The target is citrate lyase holo-[acyl-carrier protein] synthase from Vibrio, or possibly one domain of it: MKSNSGNNAQAAQLADRLEQAKIYQHWRKMLTSPMITVGWRKMPYSPHTETRLLVMNAALEEINRVTEINGFAIRMQKVFWTGLGPNALITTSCFSATKLKKWAIDIEDHHPLGALMDLNIIDTNGMSISRRDTHIQPRTCLVCHQDVYTCQRGKPHSLQAYLAEINELILRERFGQYGVEK

The starting design is a 68-residue minibinder: MLGIEFKGKDAKKAKKEVKKFVKKELGAELNSFPEIFSVASVDDASHAKAVKAAFSKRKDIELLDLPN

Modelled complex:
């Protein structure tokens, strides 16, 4: 039984977000540096665990690459599971929450799977850093490509429309680079 | 958006209190789901602020900011 359609999907997603928020609040109290959170992009559809794990692993790999290229190191990486799938929490030797957010936005906007990622920064005071705080444009809808606020005012896109876009991105990443499934 | 979790043996009563507050004091409807009775949300920022002010000291109600 799929839990990602209609009101059932919305309830499960809210419960999952609350579960994540409690975990991040716990680690915020324990840690002294900004935290990068890694999750599935907020949308009316949550895919099966395998797909979420694939996207999360791509995000972790890219965060590691970007961190090292910029002369910093990963300090802690925690992977944890909530009701809808895997999530991750990362700290680095970079203590600039603004710099980390810029990296996160660049990954979301430019990595082949970035459109499916939700990369956030929680500063040492517990505040999330938004795109608006860095004067960067909001994300666009995965399906119709209008800004997410305009899209939200319209009729919801079908589950099949979201699945088609997600599958296209996954297939392109898997086969576009090497020509075989890995 | 404000996420709300109702906890403990009084969770159903606590949800009724919040639902009544949102309807009577704010003229709105609490976003909630029969499938998972223990969770709810408030999307409107002014309504979220009012709910925080009214219920922040309750141990049977957890209020969590859920940023986009």
């Amino acid at each position: 039984m799929k839990s990602n359609s209609g009101n059932n999907a919305q309830a499960a997603q809210l419960a999952d977000r609350l579960e994540q928020a409690k975990i991040y609040q716990h680690w915020r109290k324990m840690l002294t540096s900004p935290m990068i959170t890694v999750g599935w992009r907020k949308m009316p559809y949550s895919p099966h665990t395998e797909t979420r794990l694939l996207v999360m692993n791509a995000a972790l790999e890219e965060i590691n690459r970007v961190t090292e290229i910029n002369g910093f190191a990963i300090r802690m990486q925690k992977v944890f599971w909530t009701g809808l799938g895997p999530n991750a929490l990362i700290t680095t030797s970079c203590f600039s929450a603004t710099k980390l957010k810029k990296w996160a936005i660049d990954i979301e906007d430019h990595h082949p799977l970035g459109a499916l990622m939700d990369l956030n920064i929680i500063d040492t005071n517990g505040m999330s850093i938004s795109r608006r705080d860095t004067h960067i444009q909001p994300r666009t809808c995965l399906v119709c490509h209008q800004d997410v606020y305009t899209c939200q005012r319209g009729k919801p896109h079908s589950l099949q429309a979201y699945l088609a876009e997600i599958n296209e991105l996954i297939l392109r990443e898997r086969f576009g680079q090497y020509g075989v499934e890995k | 958006m404000l996420g709300i979790e109702f906890k403990g043996k009084d969770a159903k009563k606590a949800k009724k209190e919040v639902k009544k507050f949102v309807k009577k004091e704010l003229g709105a409807e609490l976003n909630s789901f029969p499938e998972i009775f223990s969770v709810a949300s408030v999307d409107d920022a002014s309504h979220a602020k009012a709910v925080k002010a009214a219920f922040s000291k309750r141990k049977d109600i957890e209020l969590l900011d859920l940023p986009n």

The site centers on a helical stretch near the target's N-terminus. Its Ala11, Leu14, Ala15, Leu18 and Ala21 offer a nonpolar surface, bordered by Gln10, Arg17 and Lys22. The binder lays three strands and their loops against this stretch. All structures and effects described here come from computation, and none has been measured. Each variant is made from, and compared with, the best design so far, called the parent sequence.

## Variant 1: F33H/E35D

F33H/E35D is predicted to destabilize the complex. In the parent sequence, the binder's loop residue Phe33 lies against target Gln10, Ala11 and Leu14. The smaller, more polar His33 instead meets Asn7 and hydrogen-bonds to Asn8. Shortening binder Glu35 to aspartate removes its steady contact with Asn8. Either the lost nonpolar cover or the shorter reach could be responsible, and neither edit is kept.

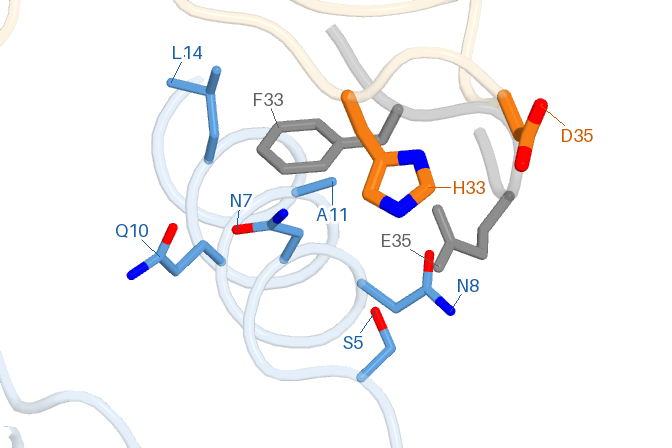
F33H/E35D is shown near target Asn8, Gln10, Ala11 and Leu14, with old side chains gray, new ones orange and target residues blue. In every panel, a dashed line is a polar contact in that particular model; the text counts only contacts that most of the models share.

## Variant 2: L66Y/P67Y

With L66Y/P67Y, modelled target engagement falls sharply. Binder Leu66, on the third strand, normally rests on target Arg17 and Leu18, while Pro67 touches Ser128 and makes a backbone hydrogen bond to Arg17. The variant has no reliable placement on the target. Two bulky rings may crowd this end of the interface, and replacing proline also loosens the backbone.

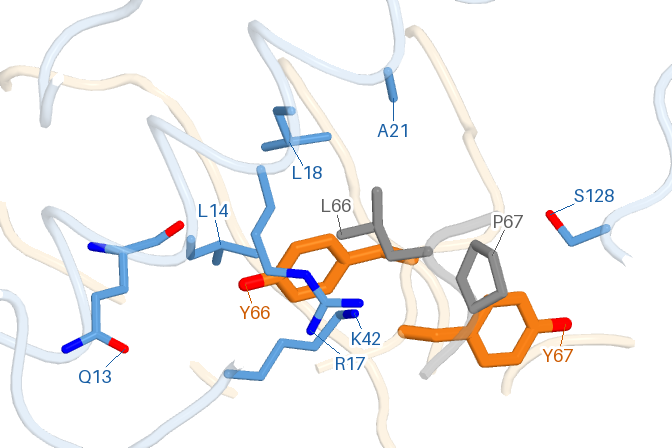
L66Y/P67Y is overlaid on the parent's pose near target Arg17, Leu18 and Ser128.

## Variant 3: E5L/F33L/I36M

The E5L/F33L/I36M variant is expected to bind far worse. Leucine cannot form the salt bridge that binder Glu5, on the first strand, makes with target Lys22. The loop edits reshape Phe33 and Ile36, which both cover target Ala11. All the new side chains are hydrophobic, yet no convincing complex emerges, suggesting that nonpolar character alone is not enough.

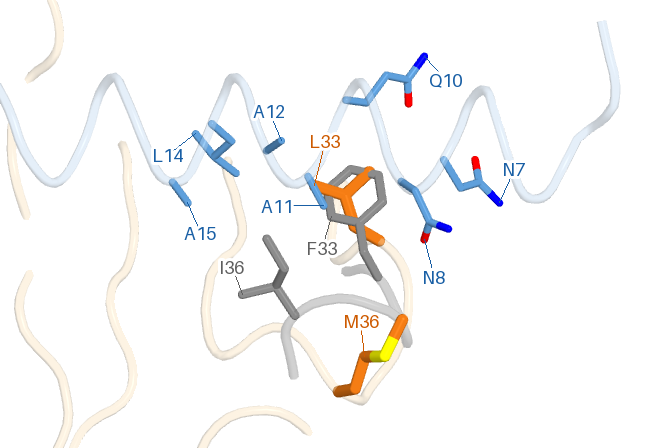
The F33L/I36M edits are shown beside target Gln10, Ala11 and Leu14.

## Variant 4: E5Q/L66I

For E5Q/L66I, the computed verdict is a loss. Neutral Gln5 gives up the salt bridge to target Lys22 and only grazes Leu18, whereas Ile66 keeps leucine's partners, Arg17 and Leu18. In the binder's loop, Phe37 moves onto target Asn8 and Ala11 as Ile36 leaves Ala11. The missing charge pair may cost something when little packing replaces it, but isoleucine's different shape could also matter.

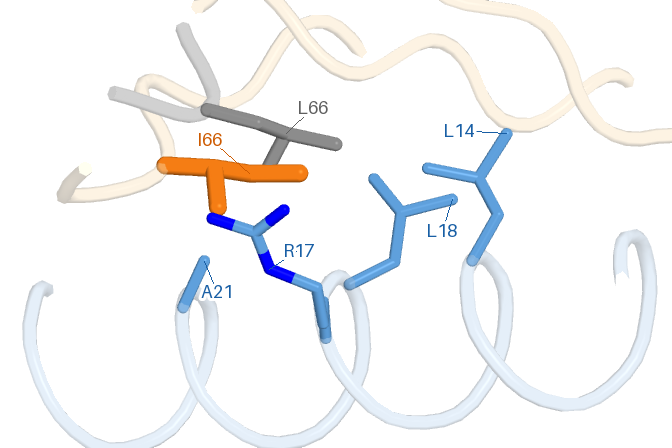
The L66I edit is shown against target Arg17 and Leu18.

## Variant 5: E5H/F33N

E5H/F33N greatly destabilizes the modelled complex. Histidine removes the negative charge facing target Lys22, and asparagine puts a small amide where a ring covered Gln10, Ala11 and Leu14. The binder's position becomes uncertain, so there are no dependable new contacts to tell the two effects apart.

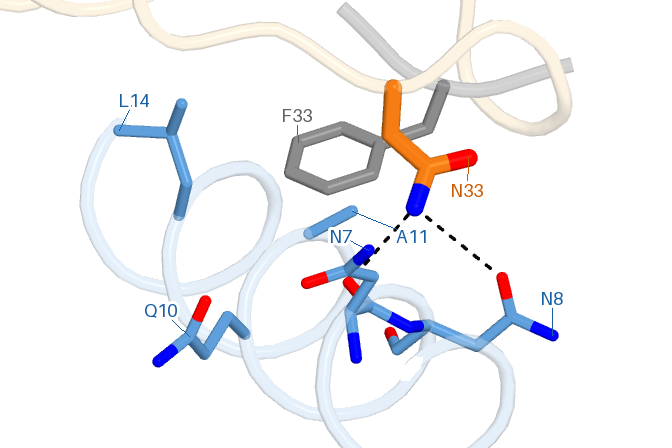
The F33N edit is shown near target Gln10, Ala11 and Leu14.

## Variant 6: F33I/E35P

Predicted engagement is much reduced by F33I/E35P. Isoleucine branches close to the backbone and lacks the flat face that Phe33 presents to target Ala11 and Leu14. Proline restricts the loop and removes the glutamate that reaches Asn8. A distorted loop is one possibility, although the model settles on no arrangement that could confirm it.

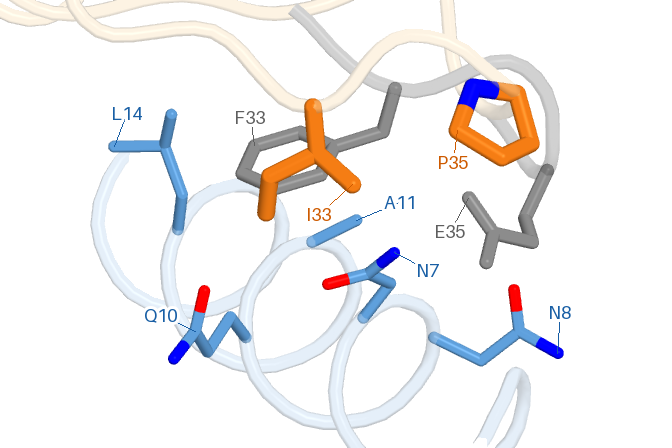
F33I/E35P is shown beside target Asn8, Gln10, Ala11 and Leu14.

## Variant 7: M1F/F33L/P67D

The M1F/F33L/P67D variant binds far worse, according to the prediction. Binder Met1, which only brushes target Leu14 and Arg17, becomes a rigid aromatic residue, while position 33 loses its ring. Aspartate at 67 might in principle pair with Arg17, but it sacrifices proline's backbone constraint. No trustworthy docking results, and the cause cannot be assigned to one edit.

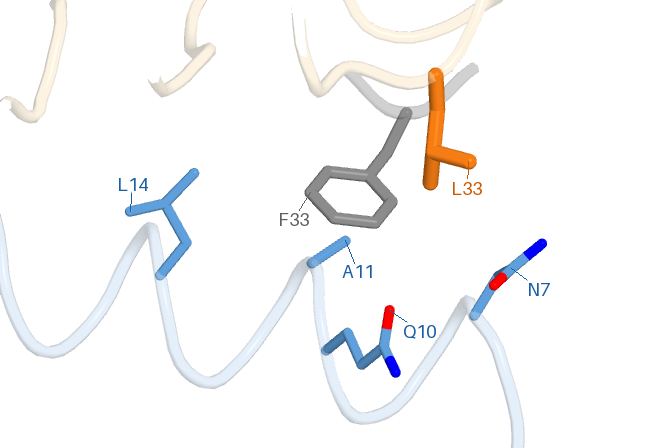
The F33L edit is overlaid on the parent's pose near target Gln10, Ala11 and Leu14.

## Variant 8: M1E/F33M/E62G

M1E/F33M/E62G comes out as a large computed loss. The binder adopts a different pose, with Met33 against target Arg132 and His135, and Glu1 faintly touching Ser130 and Arg132. Gly62, on the third strand, makes no lasting contact where glutamate lay against Lys22. Glycine can also weaken a strand, so the edits together may undermine the original fit. The parent sequence is still the starting design.

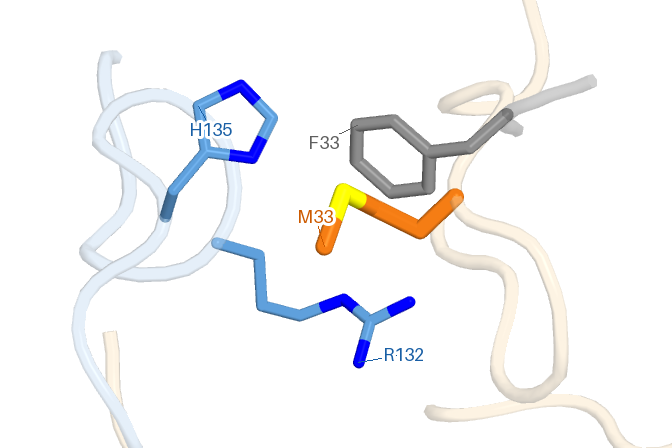
The F33M edit is shown near target Arg132 and His135, with the old binder laid onto the new pose.

## Variant 9: F37P/V39I

F37P/V39I is predicted to stabilize the complex. On the binder's second strand, Ile39 meets the same target residues as valine did: Leu14, Ala15 and Leu18. Its extra carbon may fill this nonpolar patch more fully while keeping a branched shape that suits strands. Position 37 has no steady target contact before or after, so proline would act indirectly, perhaps by stiffening the loop. The gain belongs to the pair and comes despite binder Glu62 losing its packing against Lys22. Both edits enter the parent sequence.

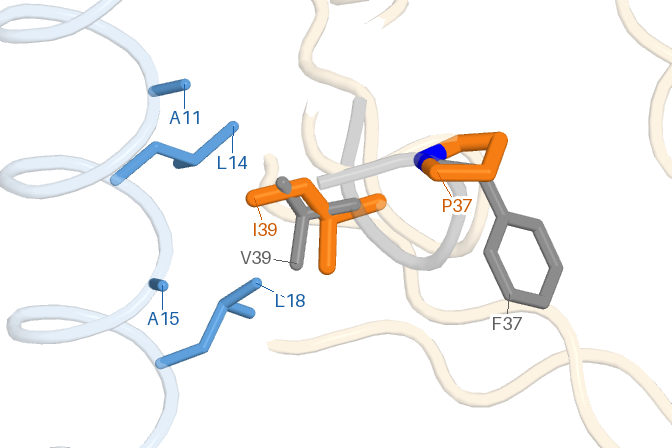
F37P/V39I is shown with target Ala11, Leu14, Ala15 and Leu18.

## Variant 10: G3V/S41T

G3V/S41T sharply lowers modelled engagement relative to the new parent sequence. Binder Gly3, on the first strand, barely reaches target Leu18, and Ser41, on the second, sits against Leu14. Both edits add branched bulk facing the helix. Threonine's extra methyl may be awkward beside Leu14, but the variant has no dependable pose in which to check this.

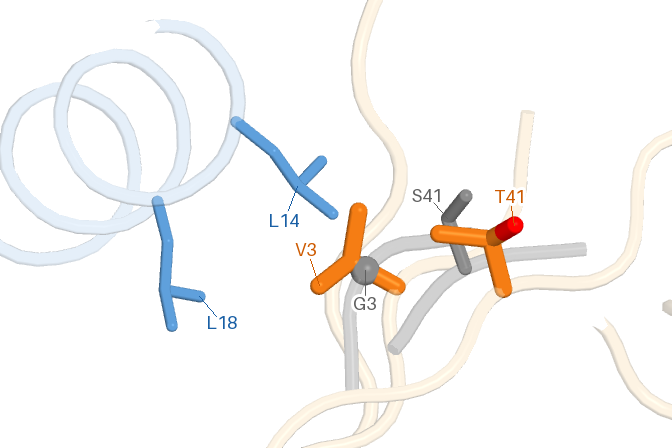
G3V/S41T is shown facing target Leu14 and Leu18.

## Variant 11: F33I/E62K

The F33I/E62K variant is expected to bind much more weakly. In the current parent sequence, binder Glu62 forms a salt bridge with target Lys22, so lysine would turn attraction into repulsion. Isoleucine again replaces the ring over Ala11 and Leu14. Either change could explain why the model cannot place the binder with confidence.

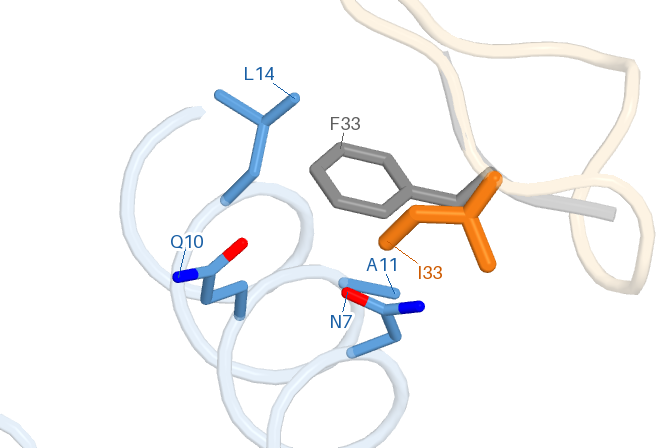
The F33I edit is overlaid on the parent's pose beside target Gln10, Ala11 and Leu14.

## Variant 12: A40L/N68Q

The computed verdict on A40L/N68Q is a heavy loss, with no well-defined complex. Binder Ala40, on the second strand, only skims target Leu14, and the terminal Asn68 is just within reach of Arg17 and Lys42. Such faint contacts do not explain the result. The larger leucine might disturb the binder's own packing.

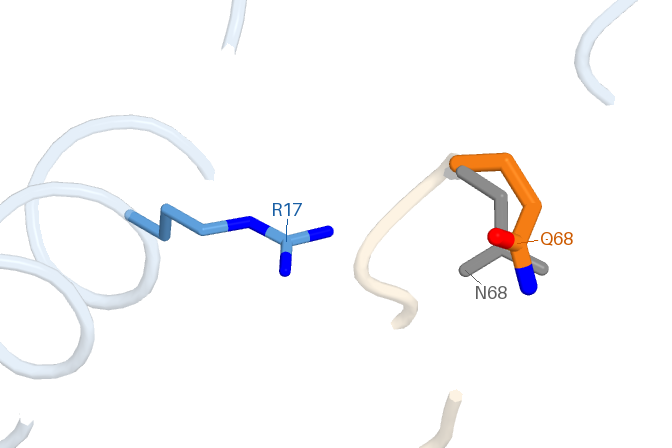
The N68Q edit is shown near target Arg17.

## Variant 13: G3V/E5H/S41T

G3V/E5H/S41T is predicted to destabilize the complex severely. It repeats the added bulk facing target Leu14 and Leu18 and also removes the salt bridge from binder Glu5 to Lys22. The binding geometry is again unresolved, so adding histidine does not rescue G3V/S41T.

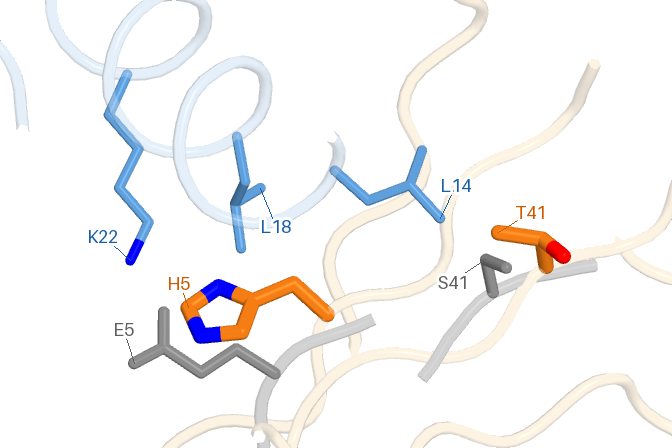
The E5H/S41T edits are shown with target Leu14, Leu18 and Lys22.

## Variant 14: G3V/E5H/F33D

With G3V/E5H/F33D, modelled engagement improves. Val3 now nestles against target Arg17, Leu18 and Ala21, where glycine offered almost nothing. His5 trades the Lys22 salt bridge for packing on Leu18, and binder Met1 settles onto Arg17.

In the loop, Asp33 keeps Gln10 and Ala11 but releases Leu14. Binder Asn31 and the backbone of Ser32 gain hydrogen bonds to target Gln10, while Glu35 leaves Asn8 and Ser41 leaves Leu14. Fuller packing by the first strand and a polar grip on Gln10 plausibly outweigh these losses.

This variant differs from the previous one only in having Asp33 and keeping Ser41. The effect of G3V/E5H therefore depends on context, though the comparison cannot say which of those differences matters. All three edits join the parent sequence.

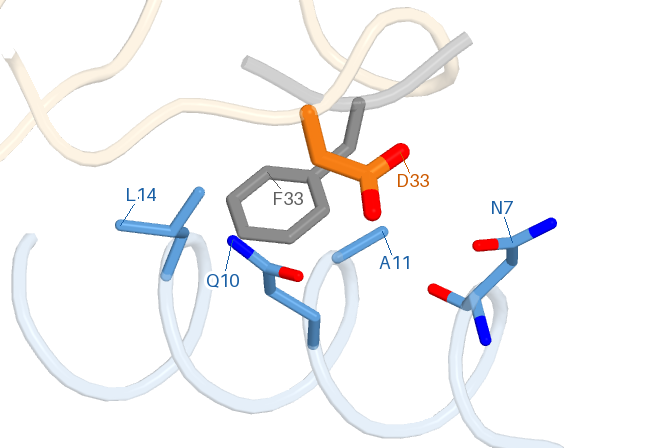
The F33D edit is shown beside target Gln10, Ala11 and Leu14.

## Variant 15: E35V/I39V

The E35V/I39V variant is predicted to bind far worse, and its placement is unreliable. Binder Glu35, now only grazing target Ala11, becomes nonpolar, and position 39 loses a carbon over Leu14, Ala15 and Leu18. Valine served there in the starting design, but may be too small now that Phe33 no longer shares the covering of Leu14. Val35 could equally be upsetting the loop, and the parent sequence stands.

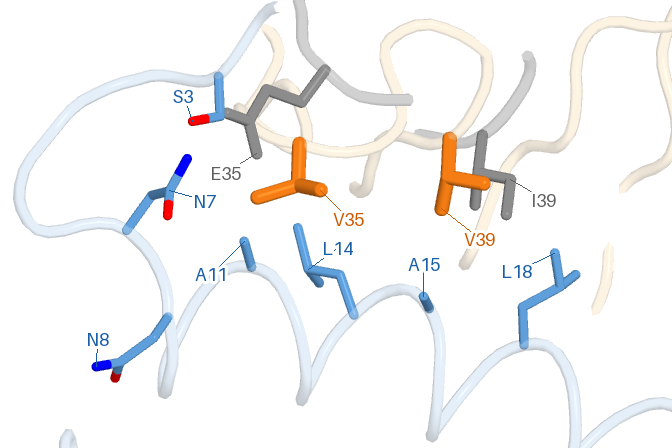
E35V/I39V is shown near target Ala11, Leu14, Ala15 and Leu18.

## The resulting design

The best design is variant 14, which carries G3V/E5H/F33D/F37P/V39I and has a confidently modelled interface, predicted to be far better than the starting one: MLVIHFKGKDAKKAKKEVKKFVKKELGAELNSDPEIPSIASVDDASHAKAVKAAFSKRKDIELLDLPN

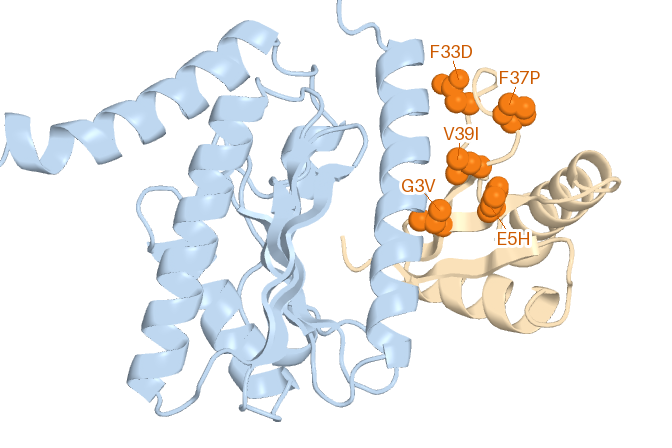
The final complex is shown with the target pale blue, the binder pale orange and side chains that differ from the start as orange spheres.

The predictions favor close nonpolar packing along the target helix. Binder Ile36 and Ile39 cover Ala11, Leu14 and Ala15, while Ile39, Val3 and His5 surround Leu18. Further along, binder Leu64 lies on Ala21, Lys22 and Gln25, Leu66 on Arg17, Gln20, Ala21 and Tyr24, and Pro67 on Tyr24, Asn120 and Ile122.

At the edges, the models favor polar partners: an acidic residue at binder position 62 for target Lys22, and a loop with Asn31, Ser32 and Asp33 that hydrogen-bonds to Gln10. Neither a ring at 33 nor a salt bridge from position 5 is indispensable, although replacing them helps in only one combination tried.

The predictions argue against tyrosines at 66 and 67, glycine or lysine at 62, extra bulk at 40 or 41, and valines at 35 and 39 together. Because every variant combines edits, these preferences apply most safely to sets of side chains.